User: What is the target, and where does the binder sit?

Model: It is an antibiotic biosynthesis monooxygenase from Virgibacillus, possibly just one domain of it. The binder, a nanobody, sits on a patch of strands and neighbouring loops. All structures and binding outcomes here are computed, not measured.

User: Here are the sequences, numbered sequentially rather than by an antibody scheme.

Target: MKAYMTNGTYSFLKQLEQKYHHKQFLFMENEANTLAYYEGEGKSIFASGRTYDILQGTGTCLKRGFVAMHHIPVTEEGQPVFEHQMQHRDNILVTTPGFQAFRFLKPTKGHVYVILTQWSTKAAYESWKATETYTKLYQNHHVKLPAYFADRPFNALYHMVKEDDEKQ

Starting nanobody: EVQLVESGGGLVQAGESLRLSCAASGSLDNYLVLGWYRQPPGKQREGVAAIHIGGEKWYAESVKGRFAISKANAKNTVYLQMNSLRPEDTAVYYCKVLLNDGDYWGQGTQVTVSS

Here is the predicted structure of the unmutated complex.
Amino acid sequence: MKAYMTNGTYSFLKQLEQKYHHKQFLFMENEANTLAYYEGEGKSIFASGRTYDILQGTGTCLKRGFVAMHHIPVTEEGQPVFEHQMQHRDNILVTTPGFQAFRFLKPTKGHVYVILTQWSTKAAYESWKATETYTKLYQNHHVKLPAYFADRPFNALYHMVKEDDEKQ
Amino acid sequence: EVQLVESGGGLVQAGESLRLSCAASGSLDNYLVLGWYRQPPGKQREGVAAIHIGGEKWYAESVKGRFAISKANAKNTVYLQMNSLRPEDTAVYYCKVLLNDGDYWGQGTQVTVSS
């Protein structure tokens, strides 16, 4: 199972979705961009997008809520250690208030992993972010970064785009 | 594959402003990080400013409040507005883009600030 995503204008990405005769895209946005996301197999619909292997997944990505994508650059030699460290981290999320979905995404090209979490509200995400569990999982302290990180992690935050109610 | 071309460098007096541009040969819509680095004379290359995917910006402490990074979506161009320039800002300035498949660097543009 793979995840596929790309940035673009909503109107362009919506036309692309309609061309393939399926409502498979999840749309999300912030002040900087609009992102289209889908899961599946095979060749990407996106010409210049990002493709990931889903190493771990819990819950269903909904068309409502708030998404956090935590980007983690990992050294080539550190990838097995990092992936092992992540194997047992999703079980706690299922019981967290407002949790909707989790995806551990390994890039098919490059070295920047993505941890995707979806929440019912931004407030639910912020409450979870303040916990000891978040700190241990992502090591967001100003303490020494793990040796397997190639660079400092960074977040991209989005609200899900609600589709037009007039659309059948 | 993306090629990056910097422009806008030059010689200026302390206190003046410059605007650097970095034009990309391909789309930047799927960038992970857009950044500016500099190499002062006789020193190692250091980060100056960045835009991360999702829009978060970062600045080195030495340039906060004076420099501003921005992106023109329609032009595939990254800018660095440099205000209140100091002799210590003298360096070769490099554009860098992190895409999904790796880093791409420009050739650099010289900025010289005289007192």

How do they meet?

Model: In CDR1, binder Asn30 hydrogen-bonds to target Thr6, Asn7 and Ser48, while Leu32 lies against target Arg50 and Val112. Binder Val33, His52 and Ile53 gather around target Phe154. Each design is built on, and compared with, the best design so far.

User: Binder Gly102, in CDR3, has no lasting target contact. Is G102E predicted to strengthen or weaken binding?

Model: It is predicted to strengthen it, so G102E stays. Glu102 makes no lasting contact either, so the gain may be indirect. Elsewhere, binder Asn30 gains a hydrogen bond to target Arg50.

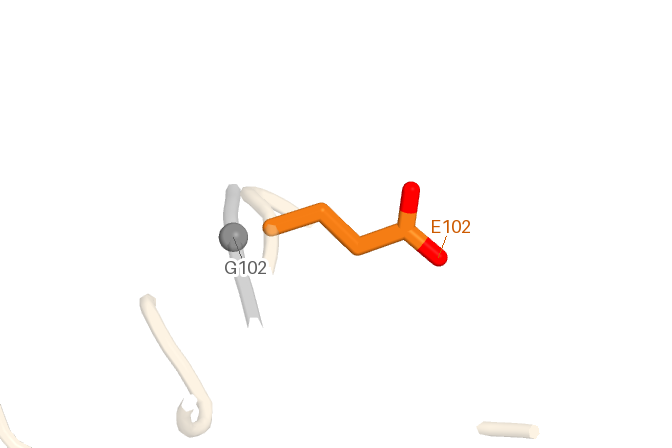
G102E, with the old side chain gray and the new one orange; target residues, blue in these close-ups, are too distant to appear here. Only one of the repeated predictions is pictured each time, with dashes for its possible hydrogen bonds; only those that persist from model to model count as bonds in the text.

User: Binder Asn100, in CDR3, now only grazes target Gly49, Arg50 and the Lys109 loop. Does N100L enhance binding?

Model: No, predicted binding is diminished. Leu100 rests against target Arg50, but binder Asn30 loses its hydrogen bond to that arginine. A greasy side chain may suit this polar spot poorly.

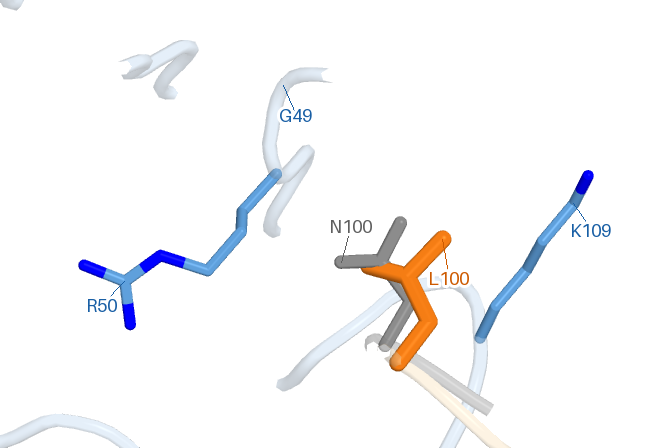
N100L with target Gly49, Arg50 and Lys109.

User: Binder Val33, in CDR1, sits against target Phe154. Would V33L bind better or worse?

Model: Far worse, by prediction. Leu33 hardly reaches Phe154, and binder Asn30 loses its bond to the target Ser48 backbone, although a salt bridge forms between binder Lys96 and target Asp151. The longer side chain probably fits badly and shifts the binder.

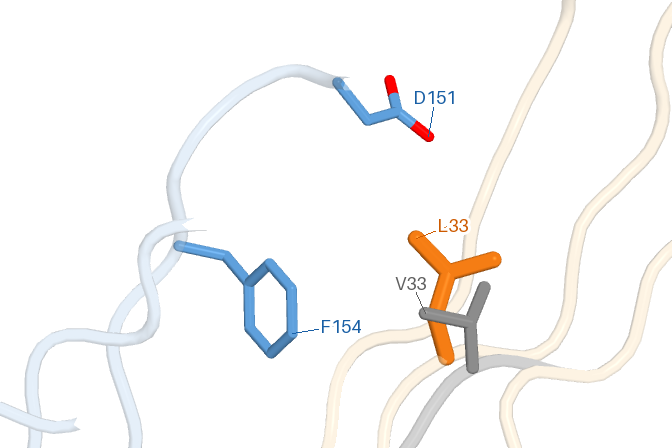
V33L with target Asp151 and Phe154.

User: Back to binder Asn100 and its light touch around target Arg50. Would skipping N100I mean missing a better binder?

Model: No, predicted binding declines sharply. Ile100 contacts target Arg50 and Lys109, but binder Asn30 again loses its bond to Arg50. Added hydrophobic contact seems a poor trade here.

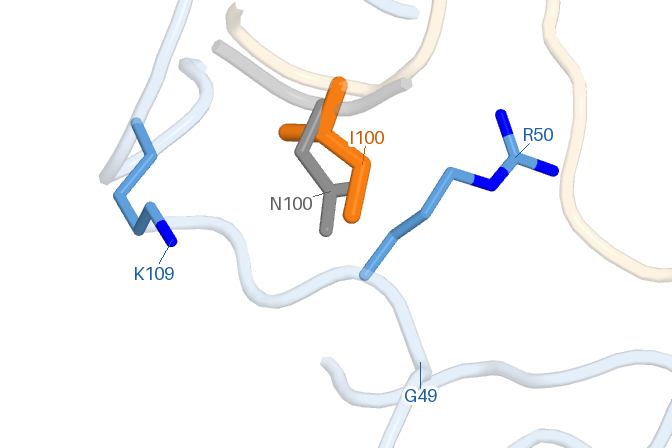
N100I with target Gly49, Arg50 and Lys109.

User: The backbone of binder Gly54, in CDR2, hydrogen-bonds to the target's Asn30. How does G54T alter recognition?

Model: Predicted recognition worsens greatly. Thr54 meets target Ala156, but the backbone bond goes, and the binder's own Asn30 loses its bonds to target Ser48 and Arg50. This loop may need glycine's small size or backbone freedom.

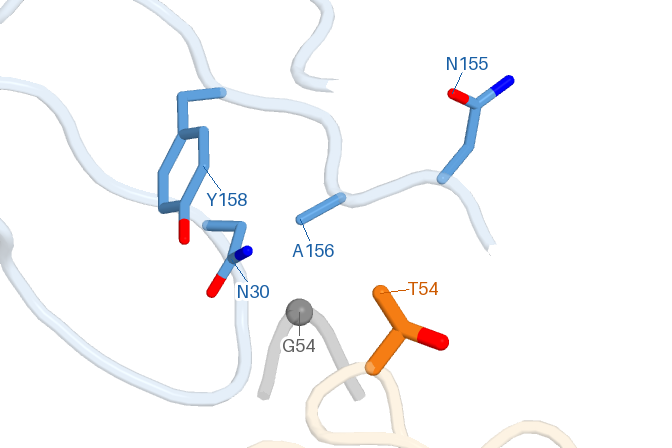
G54T with target Asn30, Asn155, Ala156 and Tyr158.

User: G54A changes that same glycine, and L98T replaces a CDR3 leucine that brushes target His111 and Val112. Is it true that together they leave binding unaffected?

Model: No, binding is expected to drop. Ala54 touches target Ala156 without the backbone bond, and Thr98 only skims target Val112. Even a methyl may be unwelcome at 54, but the two effects cannot be separated.

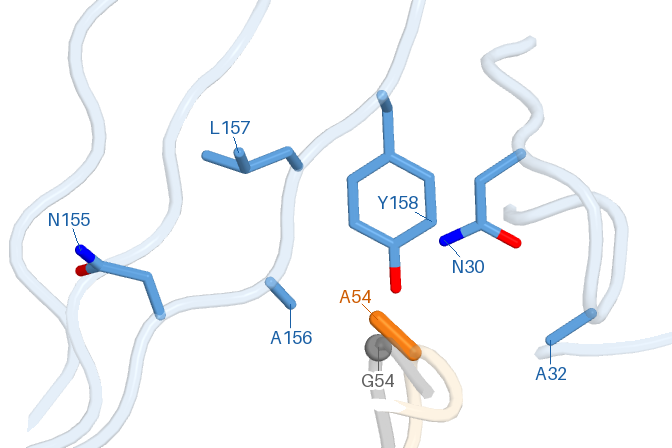
G54A with target residues including Asn30, Asn155 and Ala156.

User: What about G54Y, replacing the glycine bonded to target Asn30? Is binding predicted to strengthen or weaken?

Model: It is predicted to weaken greatly. Tyr54 leans on target Asn30 instead of bonding to it, while binder Asn30 loses its bonds to target Thr6 and Ser48. The ring's bulk probably displaces the binder enough to disturb CDR1.

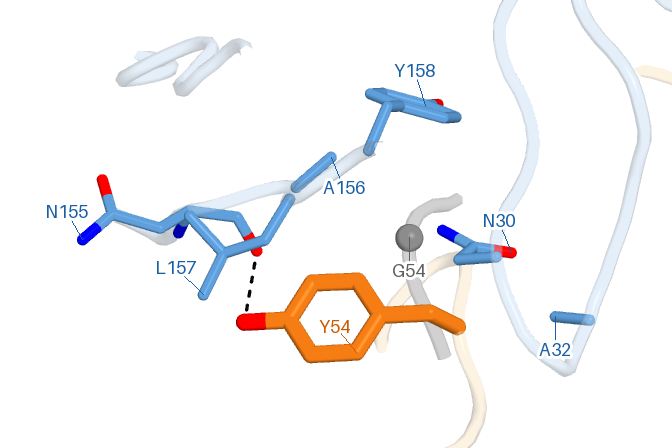
G54Y with target residues including Asn30, Ala32 and Ala156.

User: Binder Asp101, in CDR3, lies against target Lys109. Does D101N enhance binding?

Model: Yes, predicted binding is enhanced, and D101N joins G102E. Asn101 contacts target Arg50, Tyr52 and Val112, hydrogen-bonds to Tyr52, and makes a backbone-to-backbone bond with target His111. A neutral amide can both donate and accept hydrogen bonds, and may tuck in more easily than a carboxylate. Binder Gly54 loses its backbone bond, so that bond appears dispensable.

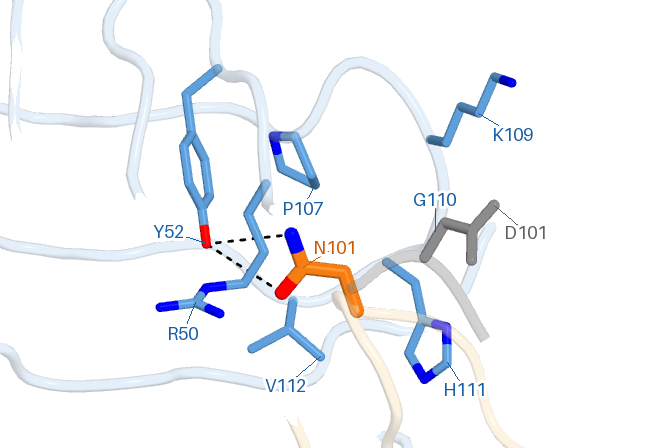
D101N, with the old binder laid onto the new pose, beside target residues including Arg50, Tyr52, His111 and Val112.

User: Binder Trp58, near CDR2's end, rests on target Arg152, and binder Asp103 in CDR3 grazes target His111. Would W58Y with D103T bind better or worse?

Model: Neither; predicted binding is about the same, so the pair is not kept. Tyr58 has no lasting contact, and Thr103 still grazes His111. The Arg152 contact may matter little, or other shifts may offset its loss.

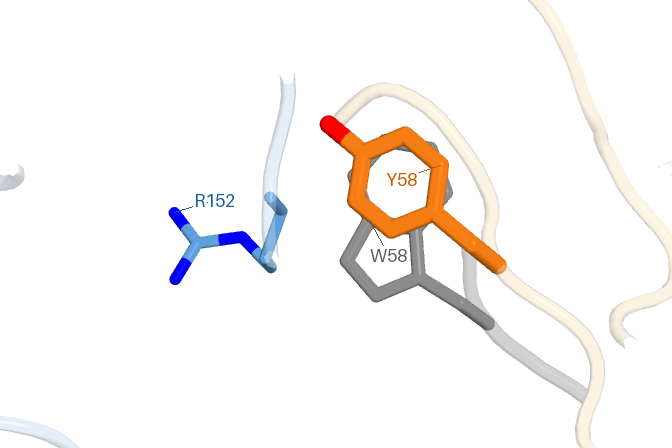
W58Y with target Arg152.

User: Binder Leu98 now nestles against target Val112 and Phe154. Would skipping L98F mean missing a better binder?

Model: No, predicted binding falls steeply. Phe98 touches target His111 and Val112 but leaves Phe154, as does binder Leu32. The ring may be too large for this hydrophobic cluster.

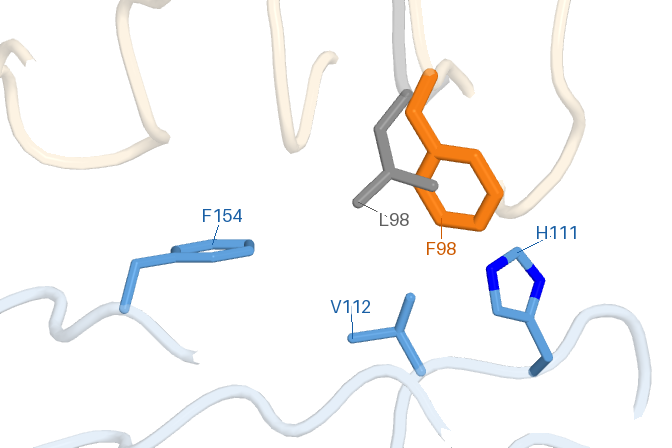
L98F with target His111, Val112 and Phe154.

User: Binder Tyr31, in CDR1, has no lasting contact, and binder His52, in CDR2, sits on target Phe154. How do Y31F and H52Y together alter recognition?

Model: Predicted recognition improves, and both are carried forward. Phe31 has no lasting contact either, while binder Tyr52 stays on Phe154, now joined by Ile53. Binder Asn100 gains a bond to the target Gly49 backbone. The larger ring at 52 may cover Phe154 better, but neither substitution can be credited alone.

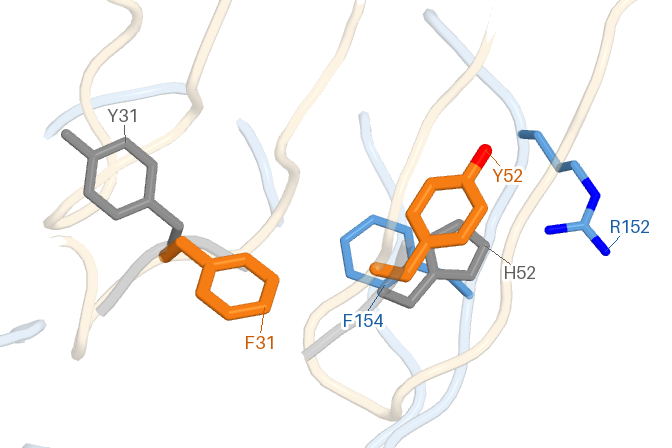
H52Y and Y31F with target Arg152 and Phe154.

User: Binder Gly54 now just brushes target Asn155 and Ala156. Is it true that G54H leaves binding unaffected?

Model: No, binding is expected to drop sharply. His54 hydrogen-bonds to the target Asn155 backbone, but binder Asn30 loses its bond to target Arg50, and Leu32 leaves target Val112. Glycine had no bond to lose here, which suggests that size or loop shape is the issue.

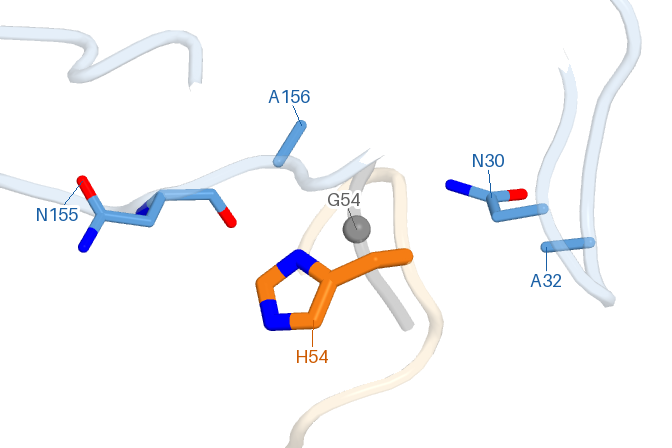
G54H with target Asn30, Ala32, Asn155 and Ala156.

User: Binder Asn101 now lies mainly against target Arg50. Is the reversal N101D predicted to strengthen or weaken binding?

Model: It is predicted to weaken it greatly. Asp101 still touches Arg50 but forms no salt bridge, and binder Asn30 loses its bond to that arginine. The charge may be costly to bury without a well-placed partner.

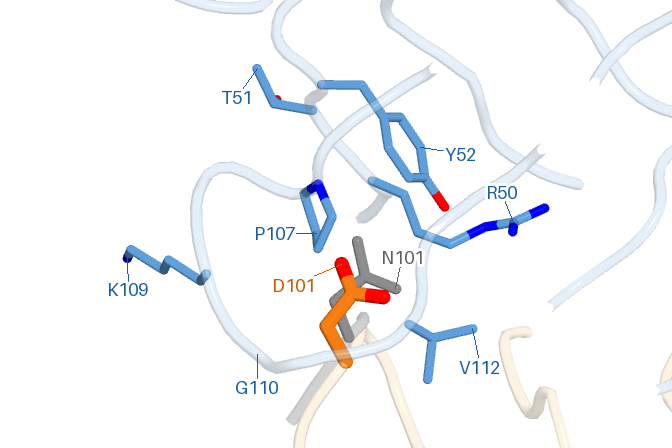
N101D with target residues including Arg50, Tyr52 and Lys109.

User: G54Y with N101Y replaces both the glycine near target Ala156 and the asparagine on target Arg50. Does that enhance binding?

Model: No, predicted binding is greatly diminished. The modelled complex is too uncertain to read contacts from. G54Y already fared badly alone, so this says little about Tyr101.

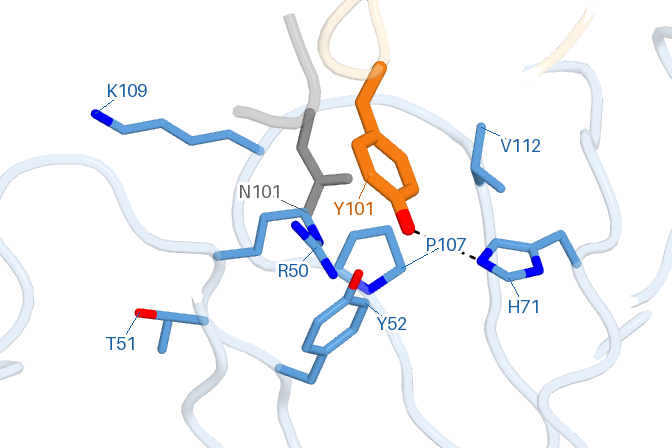
N101Y with target residues including Arg50, Tyr52 and Val112.

User: Binder Asn100 now hydrogen-bonds to target Ser48 and the Gly49 backbone. Would N100T bind better or worse?

Model: Far worse, by prediction. Thr100 touches Gly49 but makes neither bond, and binder Asn30 and Asn101 both lose hold of target Arg50. As with leucine and isoleucine, the amide's reach and bonding pattern are probably missed; polarity alone seems insufficient.

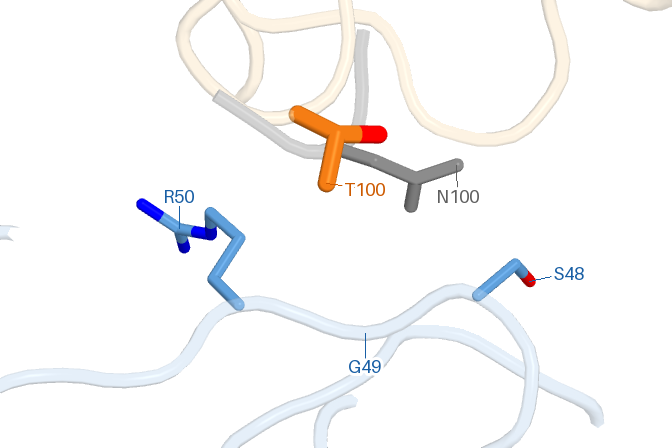
N100T with target Ser48, Gly49 and Arg50.

User: Which design comes out best overall?

Model: The one carrying Y31F, H52Y, D101N and G102E. It is predicted to bind far better than the start, with a confidently modelled interface.

Final nanobody: EVQLVESGGGLVQAGESLRLSCAASGSLDNFLVLGWYRQPPGKQREGVAAIYIGGEKWYAESVKGRFAISKANAKNTVYLQMNSLRPEDTAVYYCKVLLNNEDYWGQGTQVTVSS

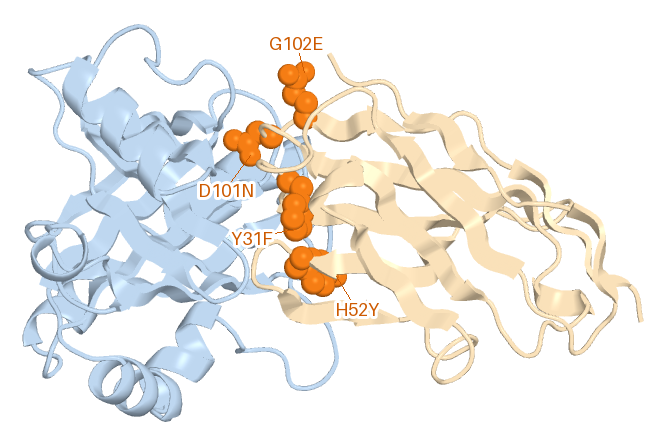
The whole final complex, with the target pale blue, the binder pale orange and side chains that differ from the start as orange spheres.

User: What does this target want from a binder?

Model: The predictions favor hydrophobic cover for target Phe154, supplied by binder Leu32, a compact Val33, an aromatic Tyr52 (introduced with Phe31) and Ile53. Around target Ser48, Gly49 and Arg50, they favor neutral amides at binder positions 30, 100 and 101. Binder Asn30 is never substituted, but its bond to Arg50 disappears in many weaker designs. Glutamate is preferred to glycine at 102, where it ends up against target Lys109.

They disfavor replacing binder Gly54, enlarging Val33 or Leu98, putting leucine, isoleucine or threonine at 100, and aspartate at 101. A new contact is no guarantee: the salt bridge to target Asp151 appears in several designs predicted to bind worse.